Side-chain changes in a minibinder against a ubiquinol-cytochrome c reductase iron-sulfur subunit

The starting design is a 91-residue minibinder that sets its first helix and fourth strand against strands and loops of the ubiquinol-cytochrome c reductase iron-sulfur subunit from Gammaproteobacteria. Every structure and binding outcome here comes from computation rather than experiment.

Target sequence: MTADITGLAEGQRLILEWRGQPIWIVKRSKAILDALPTLDGHLRDPKSENKDQQPEYVFKASPELRSLKPDISVLVGLCTHLGCSPEMKAEIRPEPFDPEWKGGYFCPCHKSRFDMAGRVFQGVPAPINLLVPPHHYENDNTIVIGVDPAKGA

Starting design: QRERVYDMTFQDGKDPSRRMPQTYRYRDGQLWSDDPEPVFRASEAELRALFRLHLRFLRSRAEDGEDDTRIILENPDGSRLATSRIRRRRQ

Co-folded model of the target and the binder:
């Protein structure tokens, strides 16, 4: 699946379907990127040690940002608890569930929470980070979902 | 080789009654439509830009050979900016 992300604005979420699964593409602001490291102590797996939840080349690029480019996040949009659809709350502002919310995803089914890299918080039912699907960039504005990058790239 | 026909319904996320059905033909990497482009008011310049963004996604989905899909674009607070449903006509 090919996605043209030209004109995607900071904080917007593009939702597409791939093999019956929702794919999220989000452009992250500098404020979001700067806030992510402050969350590590509150997360179950801040360094993505569960190797099932992202491709190896994404892990090598950044275990914390979980992306090939810092500003573009690509996730499978299914809560790792029971597969509900988490709501995006990308603004850094107080939320009813967290007065120190720094952006992320809130699953309405059982209140699981994830940060803007899809990293799961401690103390929620979801056990693991959101899935990063296989993907690569064809060019600066085009992402191919479901296909690994060419070897040696 | 073969022309594929897609029905796209673009919907304003702020006004669910604002639906804009369009038919596109895809062949050889190109999209065409016999339908006139949707008319947008001067106050709707952002919605026109979102429509063109969704049309680029239609082209990308058609290039991949997708038959039935949705495109959803959301604000940072999770509210919808625009959606499209895309369905290939049976041939």
């Amino acid at each position: 699946m090919t996605a043209d992300i030209t004109g995607l604005a900071e904080g917007q979420r593009l939702i597409l379907e791939w093999r019956g699964q929702p794919i999220w593409i989000v452009k992250r602001s500098k404020a979001i990127l700067d806030a992510l490291p402050t969350l590590d102590g509150h997360l179950r797996d801040p360094k993505s040690e569960n190797k099932d939840q992202q491709p190896e080349y994404v892990f090598k690029a950044s275990p914390e940002l979980r992306s090939l480019k810092p500003d573009i996040s690509v996730l499978v949009g299914l809560c790792t608890h029971l597969g509900c659809s988490p709501e995006m709350k990308a603004e850094i502002r107080p939320e009813p569930f967290d007065p120190e919310w720094k952006g992320g995803y809130f699953c309405p089914c059982h209140k699981s929470r994830f940060d803007m890299a899809g990293r799961v918080f401690q103390g929620v039912p979801a056990p693991i980070n959101l899935l990063v699907p296989p993907h690569h960039y064809e060019n600066d504005n085009t992402i191919v979902i479901g296909v690994d990058p060419a070897k040696g790239a | 080789q073969r022309e594929r026909v897609y029905d796209m319904t673009f919907q304003d996320g702020k006004d669910p009654s604002r639906r804009m059905p369009q038919t596109y033909r895809y062949r050889d990497g190109q999209l065409w439509s016999d339908d006139p482009e949707p008319v947008f008011r001067a106050s709707e310049a952002e919605l026109r830009a979102l429509f063109r963004l969704h049309l680029r996604f239609l082209r990308s989905r058609a290039e991949d050979g997708e038959d039935d899909t949705r495109i959803i674009l959301e604000n940072p607070d999770g509210s919808r900016l625009a959606t499209s449903r895309i369905r290939r006509r049976r041939q």

On the binder's fourth strand, Ile72 and Glu74 form backbone hydrogen bonds with target Ile15 and Arg13. Its helix lies over the target's N-terminal stretch, where binder Arg56 makes a salt bridge with target Asp4. All changes are to the binder, and each mutant is built on and compared with the incumbent, the best design so far.

1. Q: Arg56 pairs with target Asp4 and bonds to the Thr6 backbone, Asp64 bonds to the backbone of target Thr2, and Leu81 rests on target Gln12. What follows from Arg56→Leu, Asp64→Arg and Leu81→Val together?
A: Predicted affinity is lower. Leu56 touches Asp4 without either polar link, and Val81 hardly reaches Gln12. Arg64 contacts Thr2 and pairs with target Glu138, but neither it nor binder Ser60 now bonds to the Thr2 backbone. The lost polar links probably outweigh the new one, though no single change can be blamed.

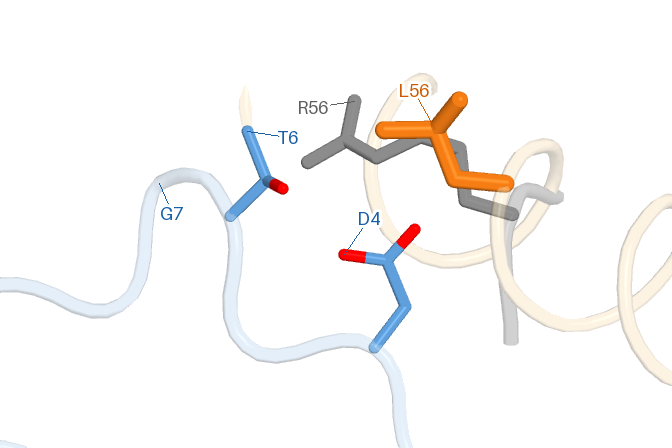
Arg56→Leu beside target Asp4, Thr6 and Gly7, with the old side chain gray, the new one orange and target residues blue. Throughout, dashed lines are the polar contacts of just the one model drawn; the description keeps to bonds found in a majority of the models.

2. Q: Ile71, on the fourth strand, lies against target Leu16. How does Ile71→Tyr fare?
A: The modelled interaction gets weaker. Tyr71 reaches both Leu14 and Leu16 of the target, but binder Ser60, Arg61 and Leu81 lose contacts with target Thr2, Met1 and Gln12, respectively. Accommodating the larger ring may shift the rest of the interface.

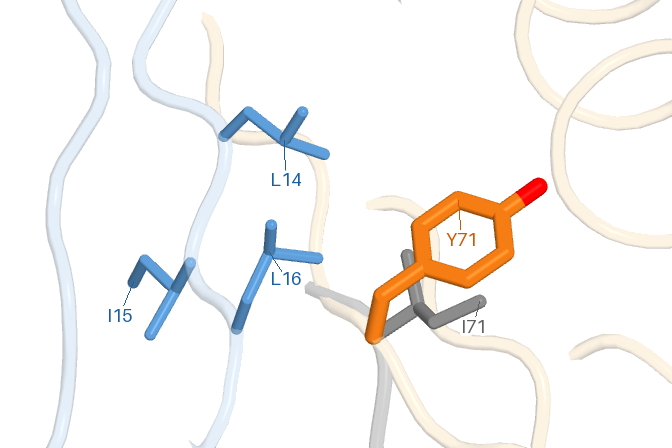
Ile71→Tyr with target Leu14, Ile15 and Leu16.

3. Q: Gly78 sits in a loop, just brushing target Met88. What does Gly78→Leu do?
A: It is predicted to diminish binding sharply. The mutant cannot be placed reliably on the target, so its contacts are unknown. The loop may need glycine's small size or its unusual backbone freedom.

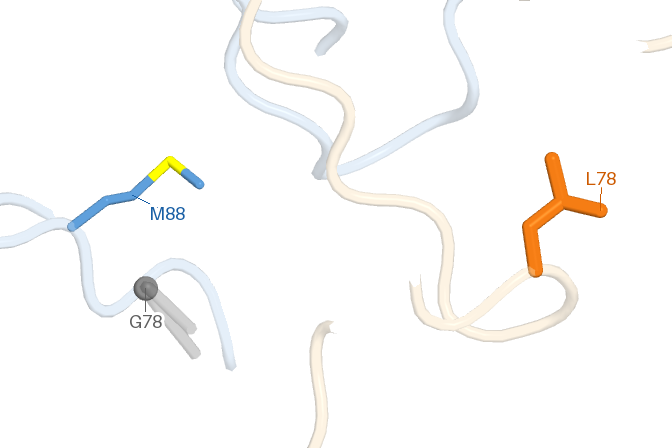
Gly78→Leu, laid onto the earlier design's pose, with target Met88.

4. Q: Arg61, on the helix, touches target Met1 and hydrogen-bonds to the backbone of target Glu17. What is the effect of Arg61→His?
A: Predicted affinity is much lower. No trustworthy bound arrangement emerges, leaving no contacts to explain the result. A rigid, polar ring may fit this spot poorly.

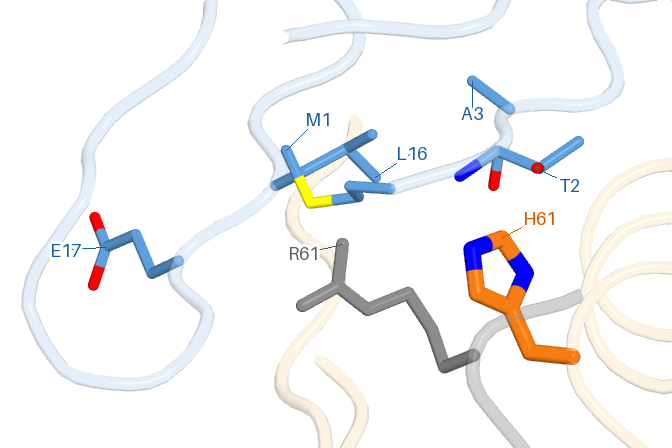
Arg61→His with target Met1, Thr2, Ala3, Leu16 and Glu17.

5. Q: Thr69, on the fourth strand, grazes target Glu17. How does Thr69→Val compare?
A: The change is predicted to be deleterious. Val69 makes no lasting contact with the target. Valine trades threonine's hydroxyl for a methyl group, but so faint an original contact does little to explain the cost.

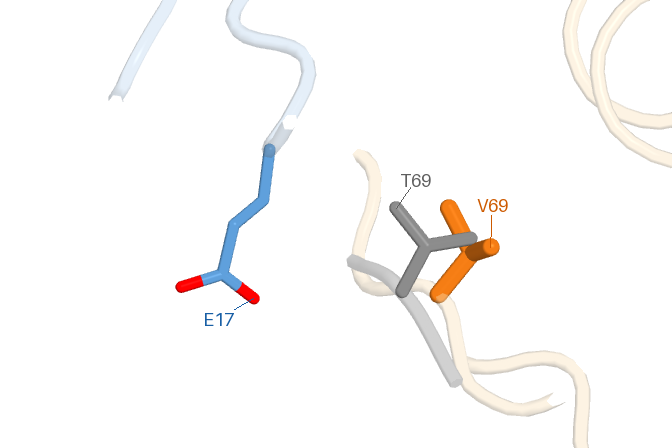
Thr69→Val with target Glu17.

6. Q: The incumbent still has Arg61 against target Met1 and the Glu17 backbone. What happens with Arg61→Leu?
A: The modelled interaction gets much stronger, and this mutant becomes the incumbent. Leu61 has no consistent target contact itself. Elsewhere, binder Leu53 meets target Asp4, binder Glu66 pairs with target Arg19, and binder Thr69 bonds to the Glu17 backbone, while Ser60 and Leu81 each lose a contact. Leucine, nonpolar and comfortable in a helix, may let the binder settle in a way that arginine and histidine do not.

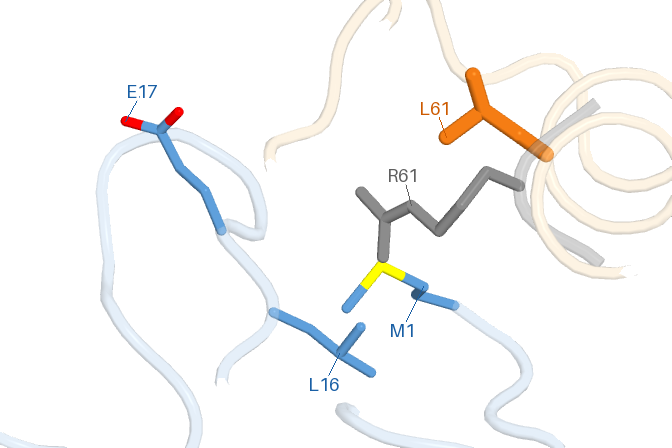
Arg61→Leu with target Met1, Leu16 and Glu17.

7. Q: Phe57 projects from the helix onto target Ala3, Asp4, Leu14 and Leu16. What comes of Phe57→Ala?
A: Predicted affinity is lower. Ala57 has no steady hold on the target, and binder Leu53 leaves Asp4, although binder Arg56 and Asp64 each gain a contact. A methyl group is probably too small to cover this largely hydrophobic patch.

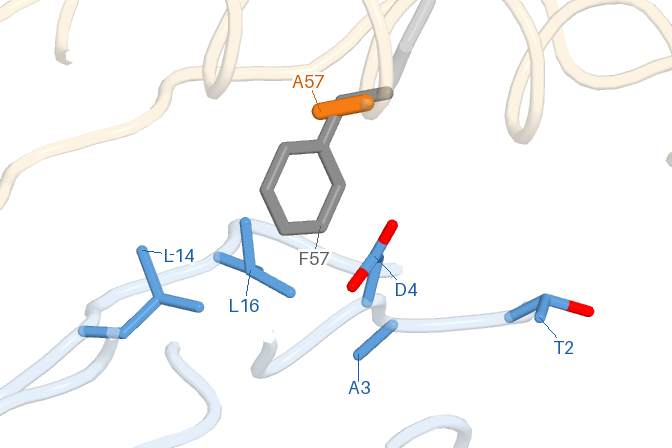
Phe57→Ala with target Thr2, Ala3, Asp4, Leu14 and Leu16.

8. Q: Arg70, on the fourth strand, shares a backbone hydrogen bond with target Glu17. What does Arg70→Lys do?
A: It is predicted to be strongly deleterious. Lys70 keeps both the bond and the positive charge, while binder Arg56 replaces Leu53 against target Asp4. These small shifts do not account for so large an effect.

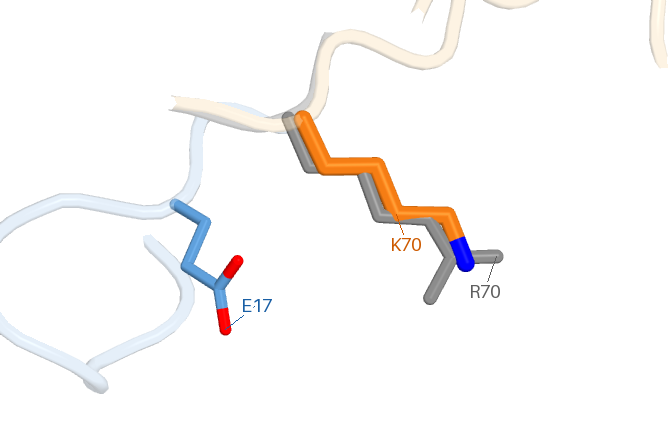
Arg70→Lys with target Glu17.

9. Q: Glu74 holds target Arg13 through a backbone hydrogen bond, side-chain packing and a salt bridge. How does Glu74→Asp fare?
A: The modelled interaction gets much weaker. Asp74 keeps the bond and the bridge but loses the packing. Binder Leu53 also leaves target Asp4, and binder Asp77 comes near the similarly charged target Glu91. In this setting, the shorter side chain may pull the neighbouring loop into a poorer position.

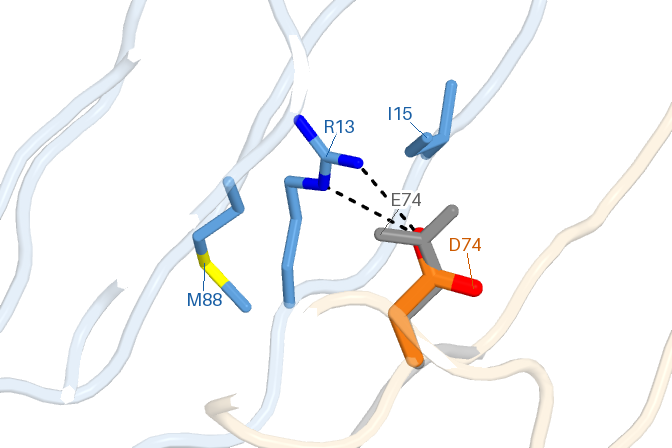
Glu74→Asp with target Arg13, Ile15 and Met88.

10. Q: Phe57 covers target Ala3, Asp4, Leu14 and Leu16, loop residue Glu66 pairs with target Arg19, and Leu73 lies on target Gln12 and Leu14. What follows from Phe57→Leu, Glu66→Val and Leu73→Ala?
A: Together they are predicted to boost binding, and all three enter the incumbent. Leu57 still covers Ala3, Leu14 and Leu16, whereas Val66 loses the salt bridge and Ala73 only skims the target. Binder Leu53 moves to target Ile5, binder Arg56 gains contacts with target Asp4 and Thr6, and two bonds to the target's Glu17 backbone disappear. A better-seated helix may be responsible, but the credit cannot be divided among the changes.

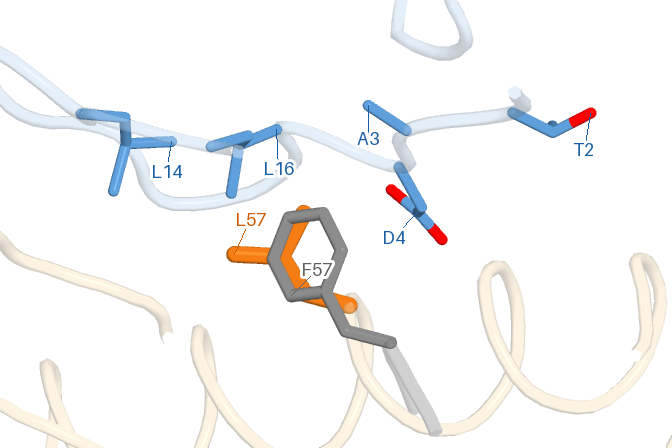
Phe57→Leu with target Thr2, Ala3, Asp4, Leu14 and Leu16.

11. Q: Ser60, on the helix, touches target Thr2 and bonds to the backbone of target Asp4. What is the effect of Ser60→Ile?
A: Predicted affinity is far lower. Ile60 still touches Thr2 but loses the hydrogen bond, and binder Arg56 and Leu61 lose packing against target Asp4 and Met1. This close approach to the target's backbone seems to suit a small hydroxyl better than a branched hydrocarbon.

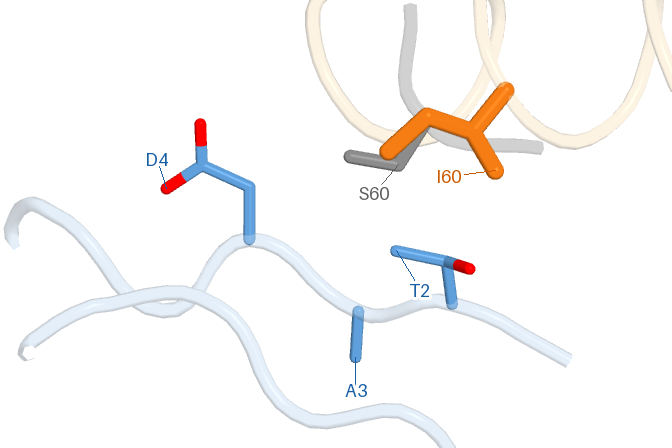
Ser60→Ile with target Thr2, Ala3 and Asp4.

12. Q: In the incumbent, Thr69 makes only a glancing contact with target Glu17. What does Thr69→Ala do?
A: The change is predicted to be neutral and is not kept. Ala69 brushes target Glu17 and Trp18, binder Val66 meets Trp18, and binder Arg70 regains its backbone bond to Glu17. Threonine's hydroxyl appears dispensable here, and the contacts leave unclear why valine fares worse in the earlier setting.

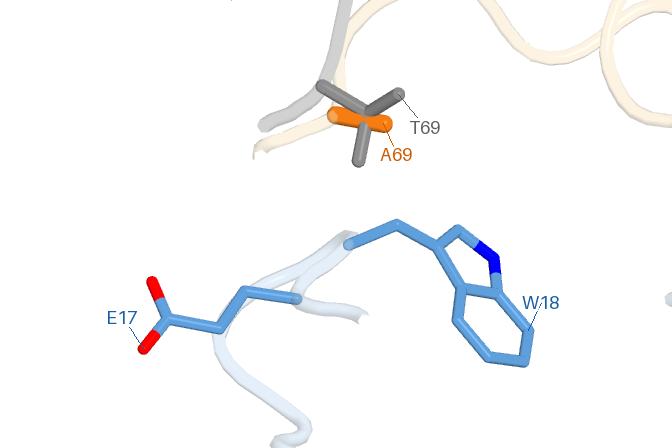
Thr69→Ala with target Glu17 and Trp18.

13. Q: Arg70 now only skirts target Ile15, Leu16 and Glu17. How does Arg70→Leu compare?
A: Predicted affinity is about the same, and the incumbent stays. Leu70 has the same faint contacts, which suggests that this design needs no positive charge here. Lysine's penalty arises in a different incumbent and remains unexplained.

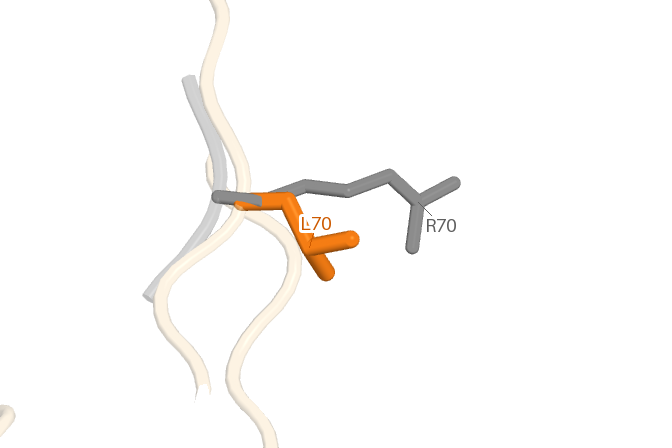
Arg70→Leu, with no target residue near enough to be drawn.

14. Q: Ala73, on the fourth strand, scarcely reaches target Arg13 and Leu14. What happens with Ala73→Val?
A: This change is predicted to be beneficial, and the mutant takes over as incumbent. Val73 rests against target Gln12, with no contacts altered elsewhere. Valine favors strands and probably fills a gap without disturbing its neighbours.

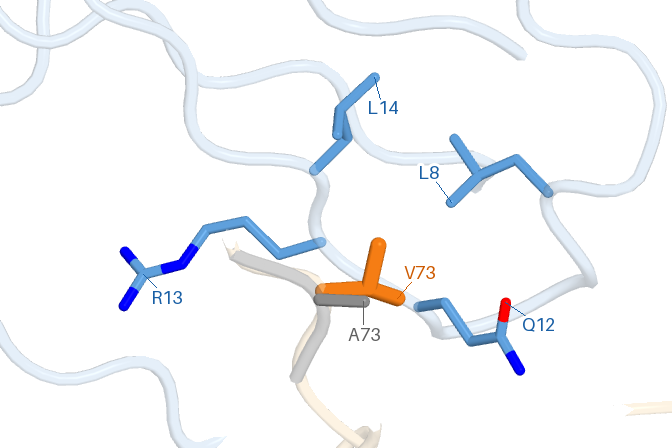
Ala73→Val with target Leu8, Gln12, Arg13 and Leu14.

15. Q: Ile71 contacts target Leu16, Val73 contacts target Gln12, and loop residue Pro76 sits on target Gly11 while bonding to the Ala90 backbone. What comes of Ile71→Val, Val73→Leu and Pro76→Ala?
A: The combination is predicted to diminish binding greatly. All three positions keep their partners, Leu73 adds target Leu14, and Ala76 adds a backbone bond to Gly11. Binder Asp64 gains contacts too, but binder Glu46, Arg56 and Thr69 lose polar links to target Gln12, Asp4 and Glu17. Those losses or a looser loop could be the cause, and no one change is isolated.

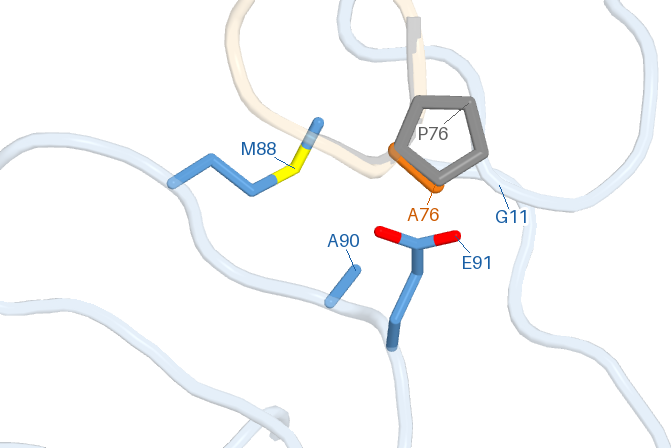
Pro76→Ala with target Gly11, Met88, Ala90 and Glu91.

16. Q: Asp64 grazes target Met1 and Thr2, Glu74 holds target Arg13, and loop residue Asn75 brushes target Gly11 and Met88. What follows from Asp64→Ile, Glu74→Asp and Asn75→His?
A: The modelled interaction is essentially unchanged, so none is carried forward. Ile64 leans on Met1, His75 stays marginal, Asp74 again loses its packing, and binder Arg80 nears the likewise positive Arg13. Since Glu74→Asp alone is costly in mutant 9, either its companions compensate or this incumbent tolerates it better.

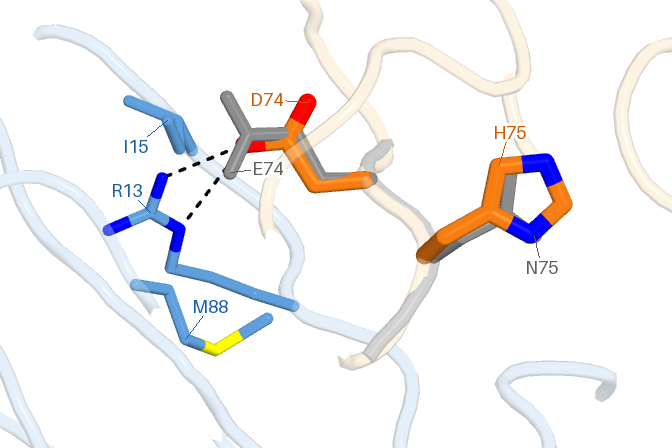
Glu74→Asp and Asn75→His with target Arg13, Ile15 and Met88.

17. Q: Asn75 still lies at the fringe of target Gly11 and Met88. What does Asn75→Gly do?
A: It is predicted to be neutral, leaving the incumbent in place. Gly75 makes the same light contacts. Binder Asp64 gains a bond to the backbone of target Thr2, while binder Glu46 and Arg56 lose polar links to target Gln12 and Asp4. The side chain at 75 probably contributes little.

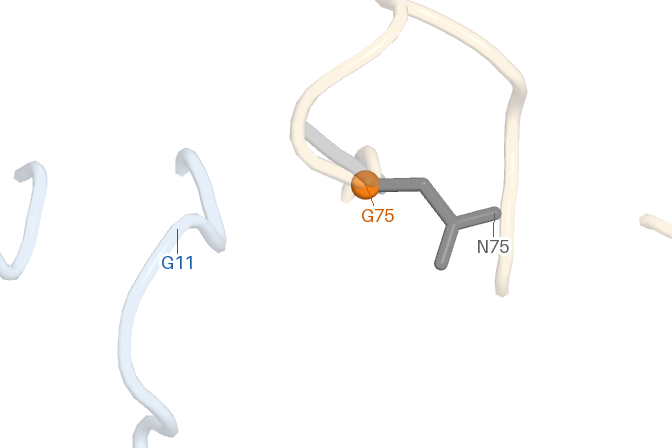
Asn75→Gly with target Gly11.

The best design overall is mutant 14, whose predicted affinity is far higher than the start's and whose interface is modelled with confidence. Its net changes are Phe57→Leu, Arg61→Leu, Glu66→Val and Leu73→Val.

Final design: QRERVYDMTFQDGKDPSRRMPQTYRYRDGQLWSDDPEPVFRASEAELRALFRLHLRLLRSLAEDGVDDTRIIVENPDGSRLATSRIRRRRQ

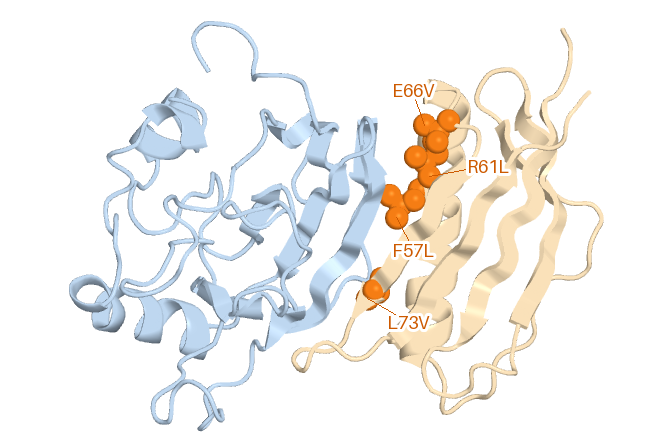
The whole final complex, with the target pale blue, the binder pale orange and side chains that differ from the start as orange spheres.

Against this target, the predictions favor a binder strand that pairs with the backbone of target Arg13 and Ile15, as Glu74 and Ile72 do. Glutamate is the safer choice at 74, since it both packs against Arg13 and complements its charge. Medium, branched side chains suit the positions in between and alongside, with Val73 on target Gln12 and Ile71 on target Leu16. In the following loop, the favored design keeps Pro76 and Gly78, which bond to the backbones of target Ala90 and Met88.

On the helix, the predictions favor substantial hydrophobic residues, with Leu57 covering target Ala3, Leu14 and Leu16, and Leu53 covering target Ile5, Leu8 and Leu14. Arg56 supplies a positive partner for target Asp4, and the small, polar Ser60 bonds to the target's backbone. Leucine is strongly preferred at 61, despite little direct contact.

The predictions argue against bulk at binder positions 60 and 78, tyrosine at 71, histidine at 61 and alanine at 57. They also caution against assuming that similar residues are interchangeable: Thr69→Val, Arg70→Lys and Glu74→Asp each lower predicted affinity when made alone.